# Side-chain choices in a minibinder against a DUF2175 domain-containing protein

Target, a DUF2175 domain-containing protein: MAQFKCYECSRDVNTGQKFTFTKKGSVHYDCFVSSKRKTIDPEKAEMLRTLSLILDSELTHLLNLLRISPEDEASKEIEKSKYKEIEKAAGETTRRIDEL

Starting minibinder, 93 residues: SDEMRAKLLAGLAPEESAIFDKFDGMVDKAESAQELKDIEYVFRFYIRSKVVALLGEMGANSPEDDKAGDEVVDLYYDRIEARANKRLAELNQ

Structure prediction before any mutation:
Amino acid sequence: MAQFKCYECSRDVNTGQKFTFTKKGSVHYDCFVSSKRKTIDPEKAEMLRTLSLILDSELTHLLNLLRISPEDEASKEIEKSKYKEIEKAAGETTRRIDEL
Amino acid sequence: SDEMRAKLLAGLAPEESAIFDKFDGMVDKAESAQELKDIEYVFRFYIRSKVVALLGEMGANSPEDDKAGDEVVDLYYDRIEARANKRLAELNQ
């Protein structure tokens, strides 16, 4: 899975890492937040901190769900449904951070 | 709404031949069930991120717009899943 590069650090983005996508491409979670912190208006710093903690939690949740390997079809559907919910939330949180 | 789905599909069209082919290639070369799951995870998040960005650019935030976004995401999710399932069957032969 090392075919994507982080646009901030130029190192590989791997599935075991926290990462997201913006219009610039793929980016590690820490790189995304650190870069935004460097340019953020001071009046928006608390919002950035809040959204960053929310995104961290959402990406951690996705990594944990990725590690579940249910064999039962009903359990597979629950996992699949939850993946969709959390990936949507993470995409929206990423967008809100990007727009700060 | 059929109109919003069409707009989202049009917004994705420039990416389809380049990025989707890349993911298809990764699926076709995968050597394990875990590798296939990892590829699907990245692809799903990529598509969701693009759809969320497109909706944001259009100022589209109604429940109907949200539903259209989910339908487009599910279309691509189902496509990569079908390809991954085919590859998994090949690995089990």

The target site has a hydrophobic patch formed by strand residues F19 and F21 and helical residues L59, L62 and L66. Its loops contribute M1, F4, T15 and K23, while a helical stretch from E79 to R95 presents many charges. The binder meets this surface mainly through helix 2, supported by helices 1 and 3.

All structures and binding effects described here are model predictions, and experiments might show something different. Each candidate is built from and compared with the current lead, initially the starting design.

## The charged flank and strand edge

Problem: What does K37I, in binder helix 2, do to predicted binding?

Solution: It is reduced. K37 hydrogen-bonds to the backbone of target L66 and I68, rests against L66 and forms a salt bridge with target E79. Isoleucine only grazes L66, and its inability to make those polar links probably explains the loss.

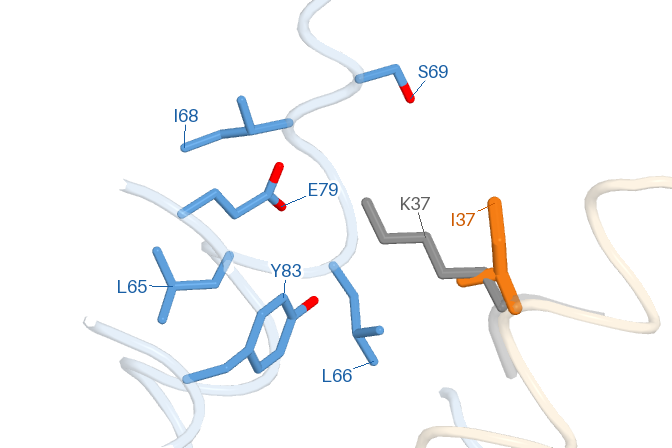
K37I near target L66, I68 and E79, with the old side chain gray, the new one orange and target residues blue. Here and below, any dashes link polar atoms that lie close in one sampled model; only those that persist from model to model count as bonds in the text.

Problem: How does K37V/Y77Q, spanning helices 2 and 3, compare?

Solution: It comes out behind in the prediction. Valine keeps none of the lysine's contacts, and binder position 77 has no stable target contact before or after. The missing lysine is again the likely cause, although Y77Q may contribute.

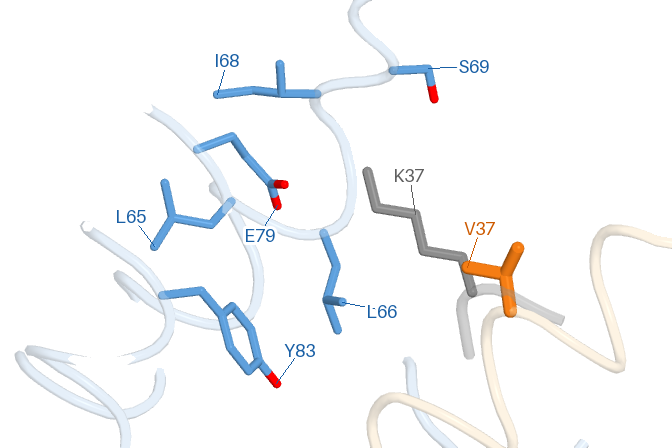
K37V beside target L66, I68 and E79.

Problem: What follows from D70P in helix 3?

Solution: The substitution is predicted to be severely damaging. D70 forms a salt bridge with target K88, whereas the proline candidate cannot be placed reliably on the target. Proline removes the charge and, lacking a backbone amide hydrogen, may also distort the helix.

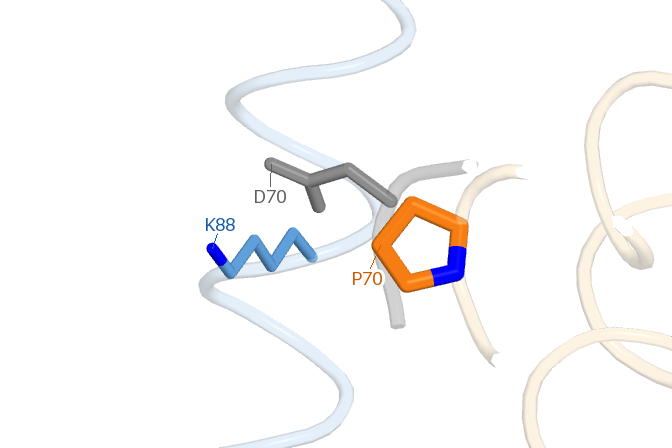
D70P with target K88.

Problem: How does S49W in helix 2 fare?

Solution: Predicted binding is reduced. Serine only brushes target F21, while tryptophan hydrogen-bonds to its backbone and lies against target F21, T22 and K23. These added contacts do not explain the decline, though the large ring may be awkward to accommodate.

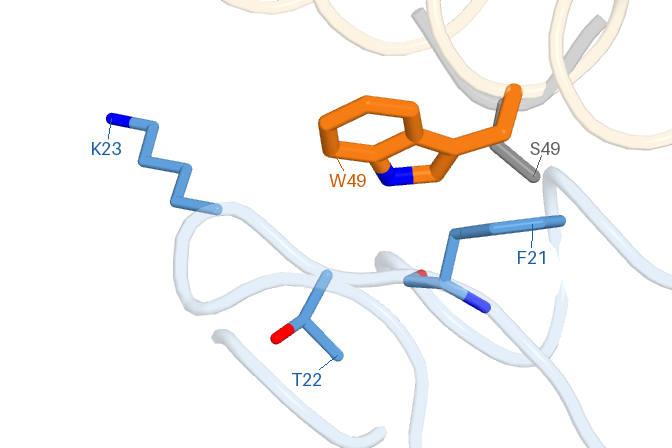
S49W alongside target F21, T22 and K23.

Problem: What is the effect of D70L, which puts leucine into helix 3?

Solution: This candidate falls far behind in the prediction. Leucine touches target K88 but cannot pair with its charge, and binder D66 also loses its bridge to that lysine. New hydrogen bonds from binder Q34, K37 and Y41 do not compensate. Since leucine suits helices, both substitutions at position 70 point to a need for the carboxylate.

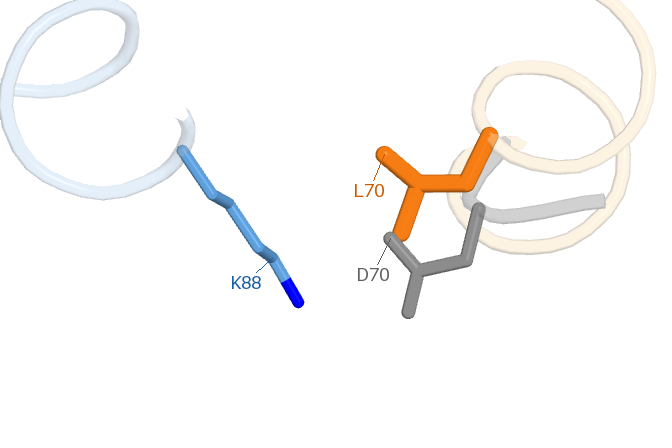
D70L facing target K88.

Problem: Where does Q34F/S49M, both in helix 2, stand against the current lead?

Solution: The pair is predicted to be damaging. Binder position 34 skims target L66 with either residue. Methionine reaches target F21, G91 and T94, but binder K22 loses its hydrogen bond to the backbone of target Q3. Bulk at position 49 may be unwelcome, as with tryptophan, though the two substitutions cannot be separated.

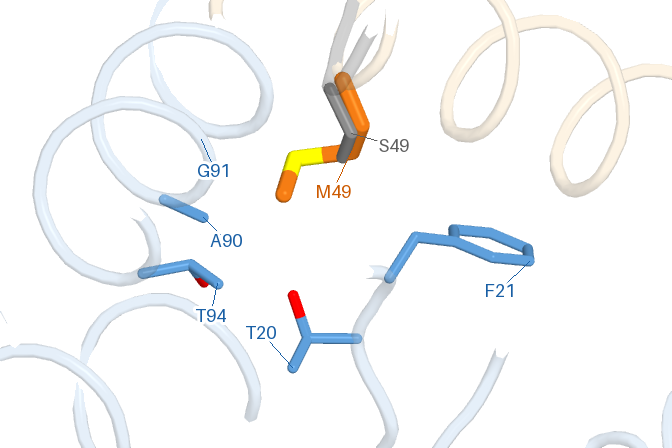
S49M among target F21, G91 and T94.

## The hydrophobic center

Problem: What happens with Y46L in helix 2?

Solution: Predicted binding is improved, and this candidate becomes the current lead. Both side chains rest on target F21, where leucine may fit more comfortably without a polar hydroxyl. Elsewhere, binder Q34 and K37 gain hydrogen bonds to the backbone of target L66 and L65, respectively, and binder Y41 gains one to target E79. The same bonds appear with D70L, so they do not guarantee a benefit.

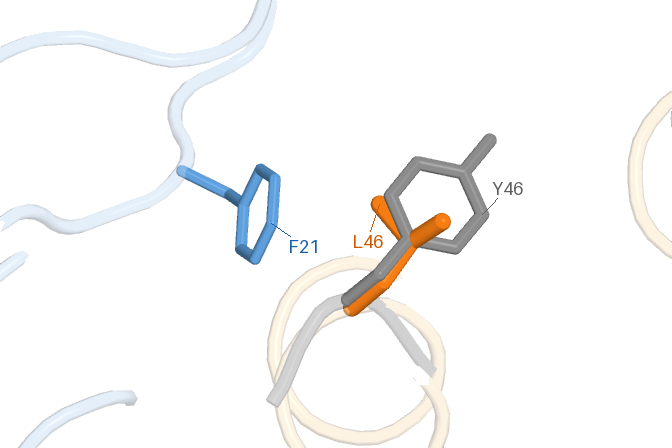
Y46L next to target F21.

Problem: With L46 carried forward, how does V42M/F45V in helix 2 perform?

Solution: Predicted binding is sharply reduced. Binder F45 spans target T20, F21, L59 and A90, while the shorter valine reaches only target F19 and F21. Methionine at position 42 keeps target F4 but trades F19 and F21 for T15. Poorer filling of the hydrophobic patch is plausible, with neither substitution singled out.

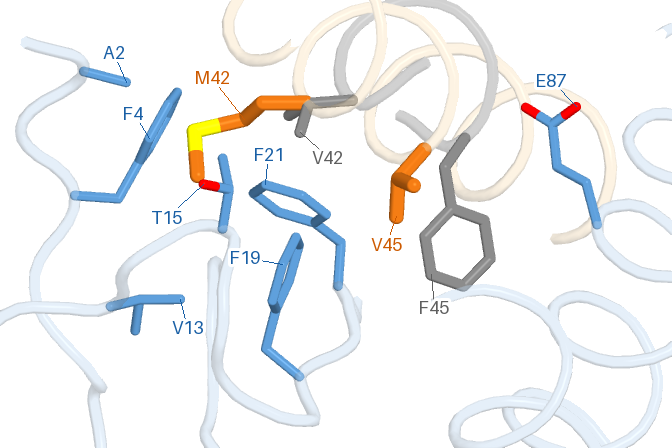
V42M/F45V with target F4, T15, F19 and F21.

Problem: What does L46F/R48L, in the same helix, bring?

Solution: It comes out behind in the prediction. Phenylalanine keeps target F21 and adds F4. Leucine at position 48 still touches target E87 and K88, shedding arginine's like-charge approach to K88 but also its salt bridge with E87. The lost bridge, the return of a ring at position 46, or both could be responsible.

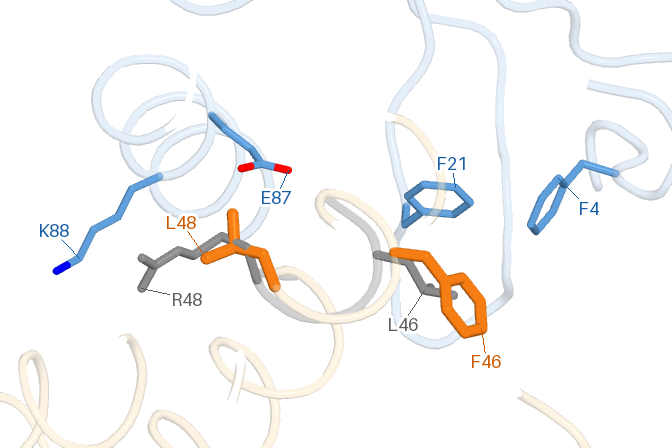
L46F/R48L near target F4, F21, E87 and K88.

Problem: How does V42I/F45W, enlarging two helix 2 side chains, turn out?

Solution: It is predicted to be strongly damaging. Tryptophan makes broad contact and hydrogen-bonds to the backbone of target F19, yet loses target L59. Isoleucine exchanges target F19 and F21 for T15, and binder K37 loses its bridge to target E79. Together, the larger residues may push the helix out of its preferred position.

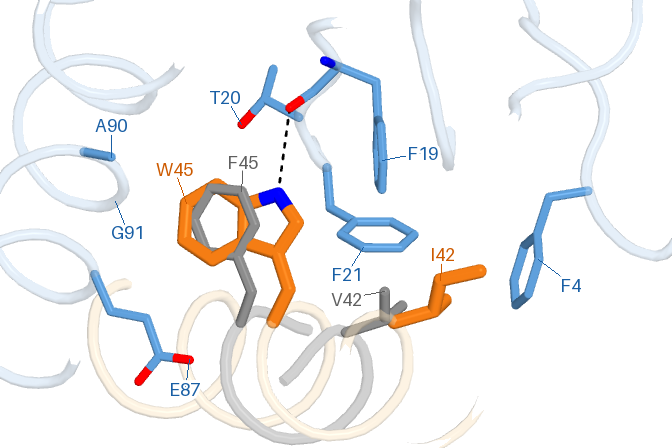
V42I/F45W amid target F4, F19, F21, E87 and A90.

## Along helix 2 and its outer turns

Problem: What comes of A53N, toward the end of helix 2?

Solution: It is predicted to be advantageous and joins Y46L in the current lead. Alanine has no lasting target contact, while asparagine just reaches target T22, K23 and R95. An amide may suit these polar neighbors, but such light contact is an incomplete explanation. Farther away, binder Y41 moves from target E79 and Y83 onto F19 and L62.

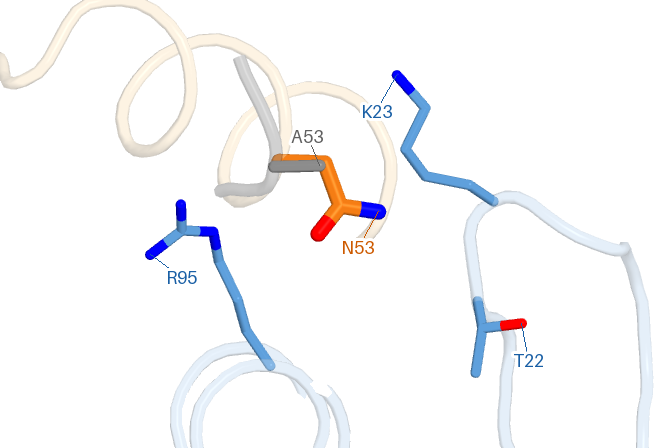
A53N near target T22, K23 and R95.

Problem: One turn farther along, how does G56Q affect the current lead?

Solution: Predicted binding is reduced. The glycine backbone hydrogen-bonds to target R95. Glutamine instead lies against target R95 and E99 and hydrogen-bonds to the latter. Glycine may allow a close backbone approach that is worth more than these replacements.

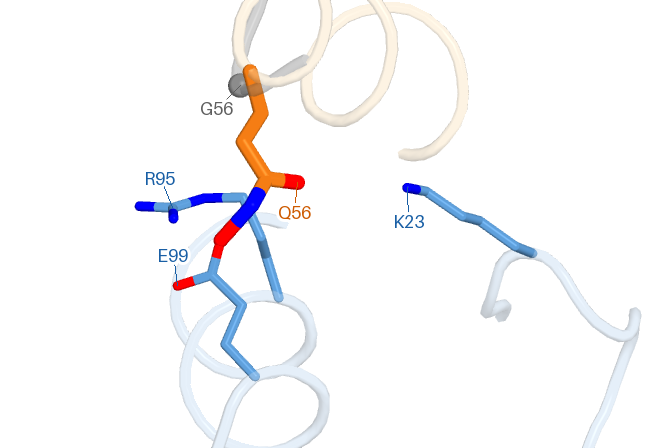
G56Q with target K23, R95 and E99.

Problem: What results from D38E/E57D, which changes the lengths of two acids in helix 2?

Solution: The pair comes out ahead in the prediction, and both substitutions enter the current lead. E38 preserves the hydrogen bond and packing with target T15. D57 keeps the salt bridge to target K23 and adds one to R95, while binder N53 settles against K23 and hydrogen-bonds to R95. This richer network may explain the gain, although neither substitution is tested alone.

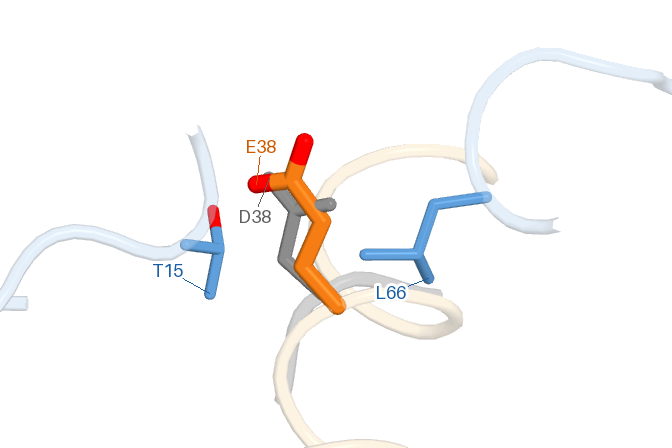
D38E with target T15 and L66.

Problem: How does F45M alone, in the middle of helix 2, compare?

Solution: Predicted binding is essentially unchanged, so the current lead keeps phenylalanine. Its ring contacts target F19, T20, F21, L59 and A90, whereas methionine meets target F21 and E87. Binder V42 and S49 gain packing against F21, perhaps making up the difference.

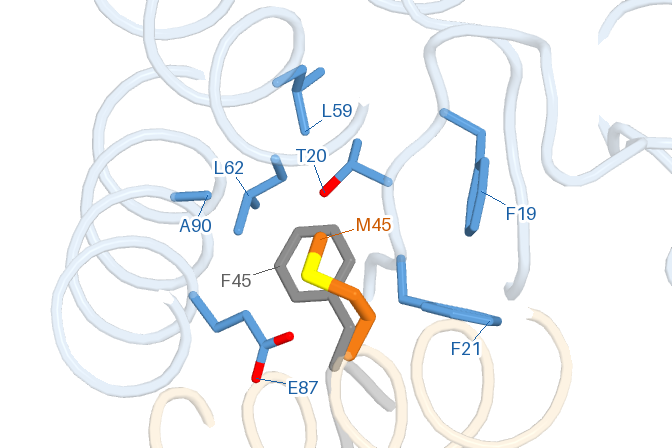
F45M among target F19, F21, L59, E87 and A90.

Problem: What does V42I do on its own, one turn earlier?

Solution: It is predicted to be tolerated, with no clear gain, and is not carried forward. Isoleucine retains valine's contacts with target M1 and F4 and adds T15. This suggests that tryptophan, or the combination, caused the trouble in V42I/F45W, although the current lead has since changed.

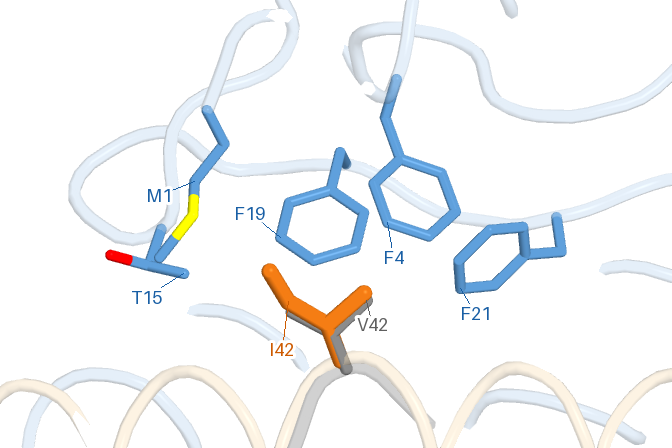
V42I beside target M1, F4 and T15.

## The acidic face of helix 3

Problem: What is the consequence of D66A in helix 3?

Solution: Predicted binding stays about the same, and the current lead keeps D66. Aspartate bridges to target K88 but also sits near the negative charge of target E92. Alanine hardly reaches K88. Losing an attraction and a repulsion together may roughly balance out.

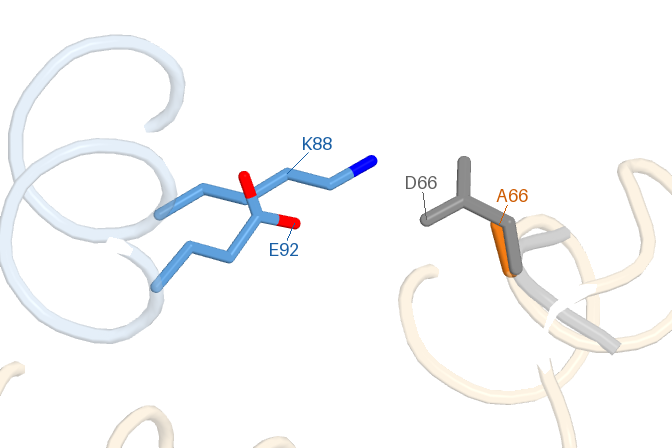
D66A near target K88 and E92.

## What the target wants from a binder

The best design overall carries D38E/Y46L/A53N/E57D. It comes out far ahead of the start in the prediction, with a confidently modelled interface.

Final sequence: SDEMRAKLLAGLAPEESAIFDKFDGMVDKAESAQELKEIEYVFRFLIRSKVVNLLGDMGANSPEDDKAGDEVVDLYYDRIEARANKRLAELNQ

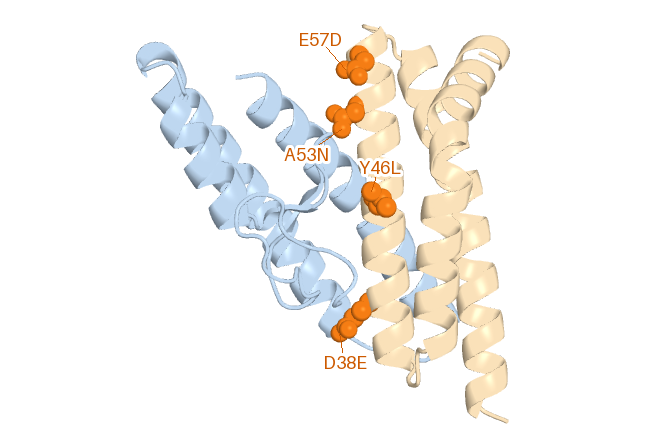
The final complex, with the target pale blue, the binder pale orange and the side chains of D38E/Y46L/A53N/E57D as orange spheres.

The predictions favor a hydrophobic center on binder helix 2, with Y41, V42, F45 and L46 covering target F4, F19, F21 and nearby leucines. Leucine is preferred to tyrosine at position 46, while isoleucine at 42 and methionine at 45 are each tolerated.

Around that center, they favor complementary polar groups. Binder K37 engages target E79 and the nearby backbone, and binder D70 pairs with target K88, whereas binder D66 appears dispensable. Binder N53, G56 and D57 suit target K23 and R95, and an acid at binder position 38 hydrogen-bonds to target T15.

The predictions argue against nonpolar replacements at binder positions 37 and 70, bulky residues at 49 and glutamine at 56. Valine or tryptophan at 45 and leucine at 48 are also suspect, though seen only in paired substitutions. Added contacts alone are a poor guide, since several candidates gain them and still come out behind in the prediction.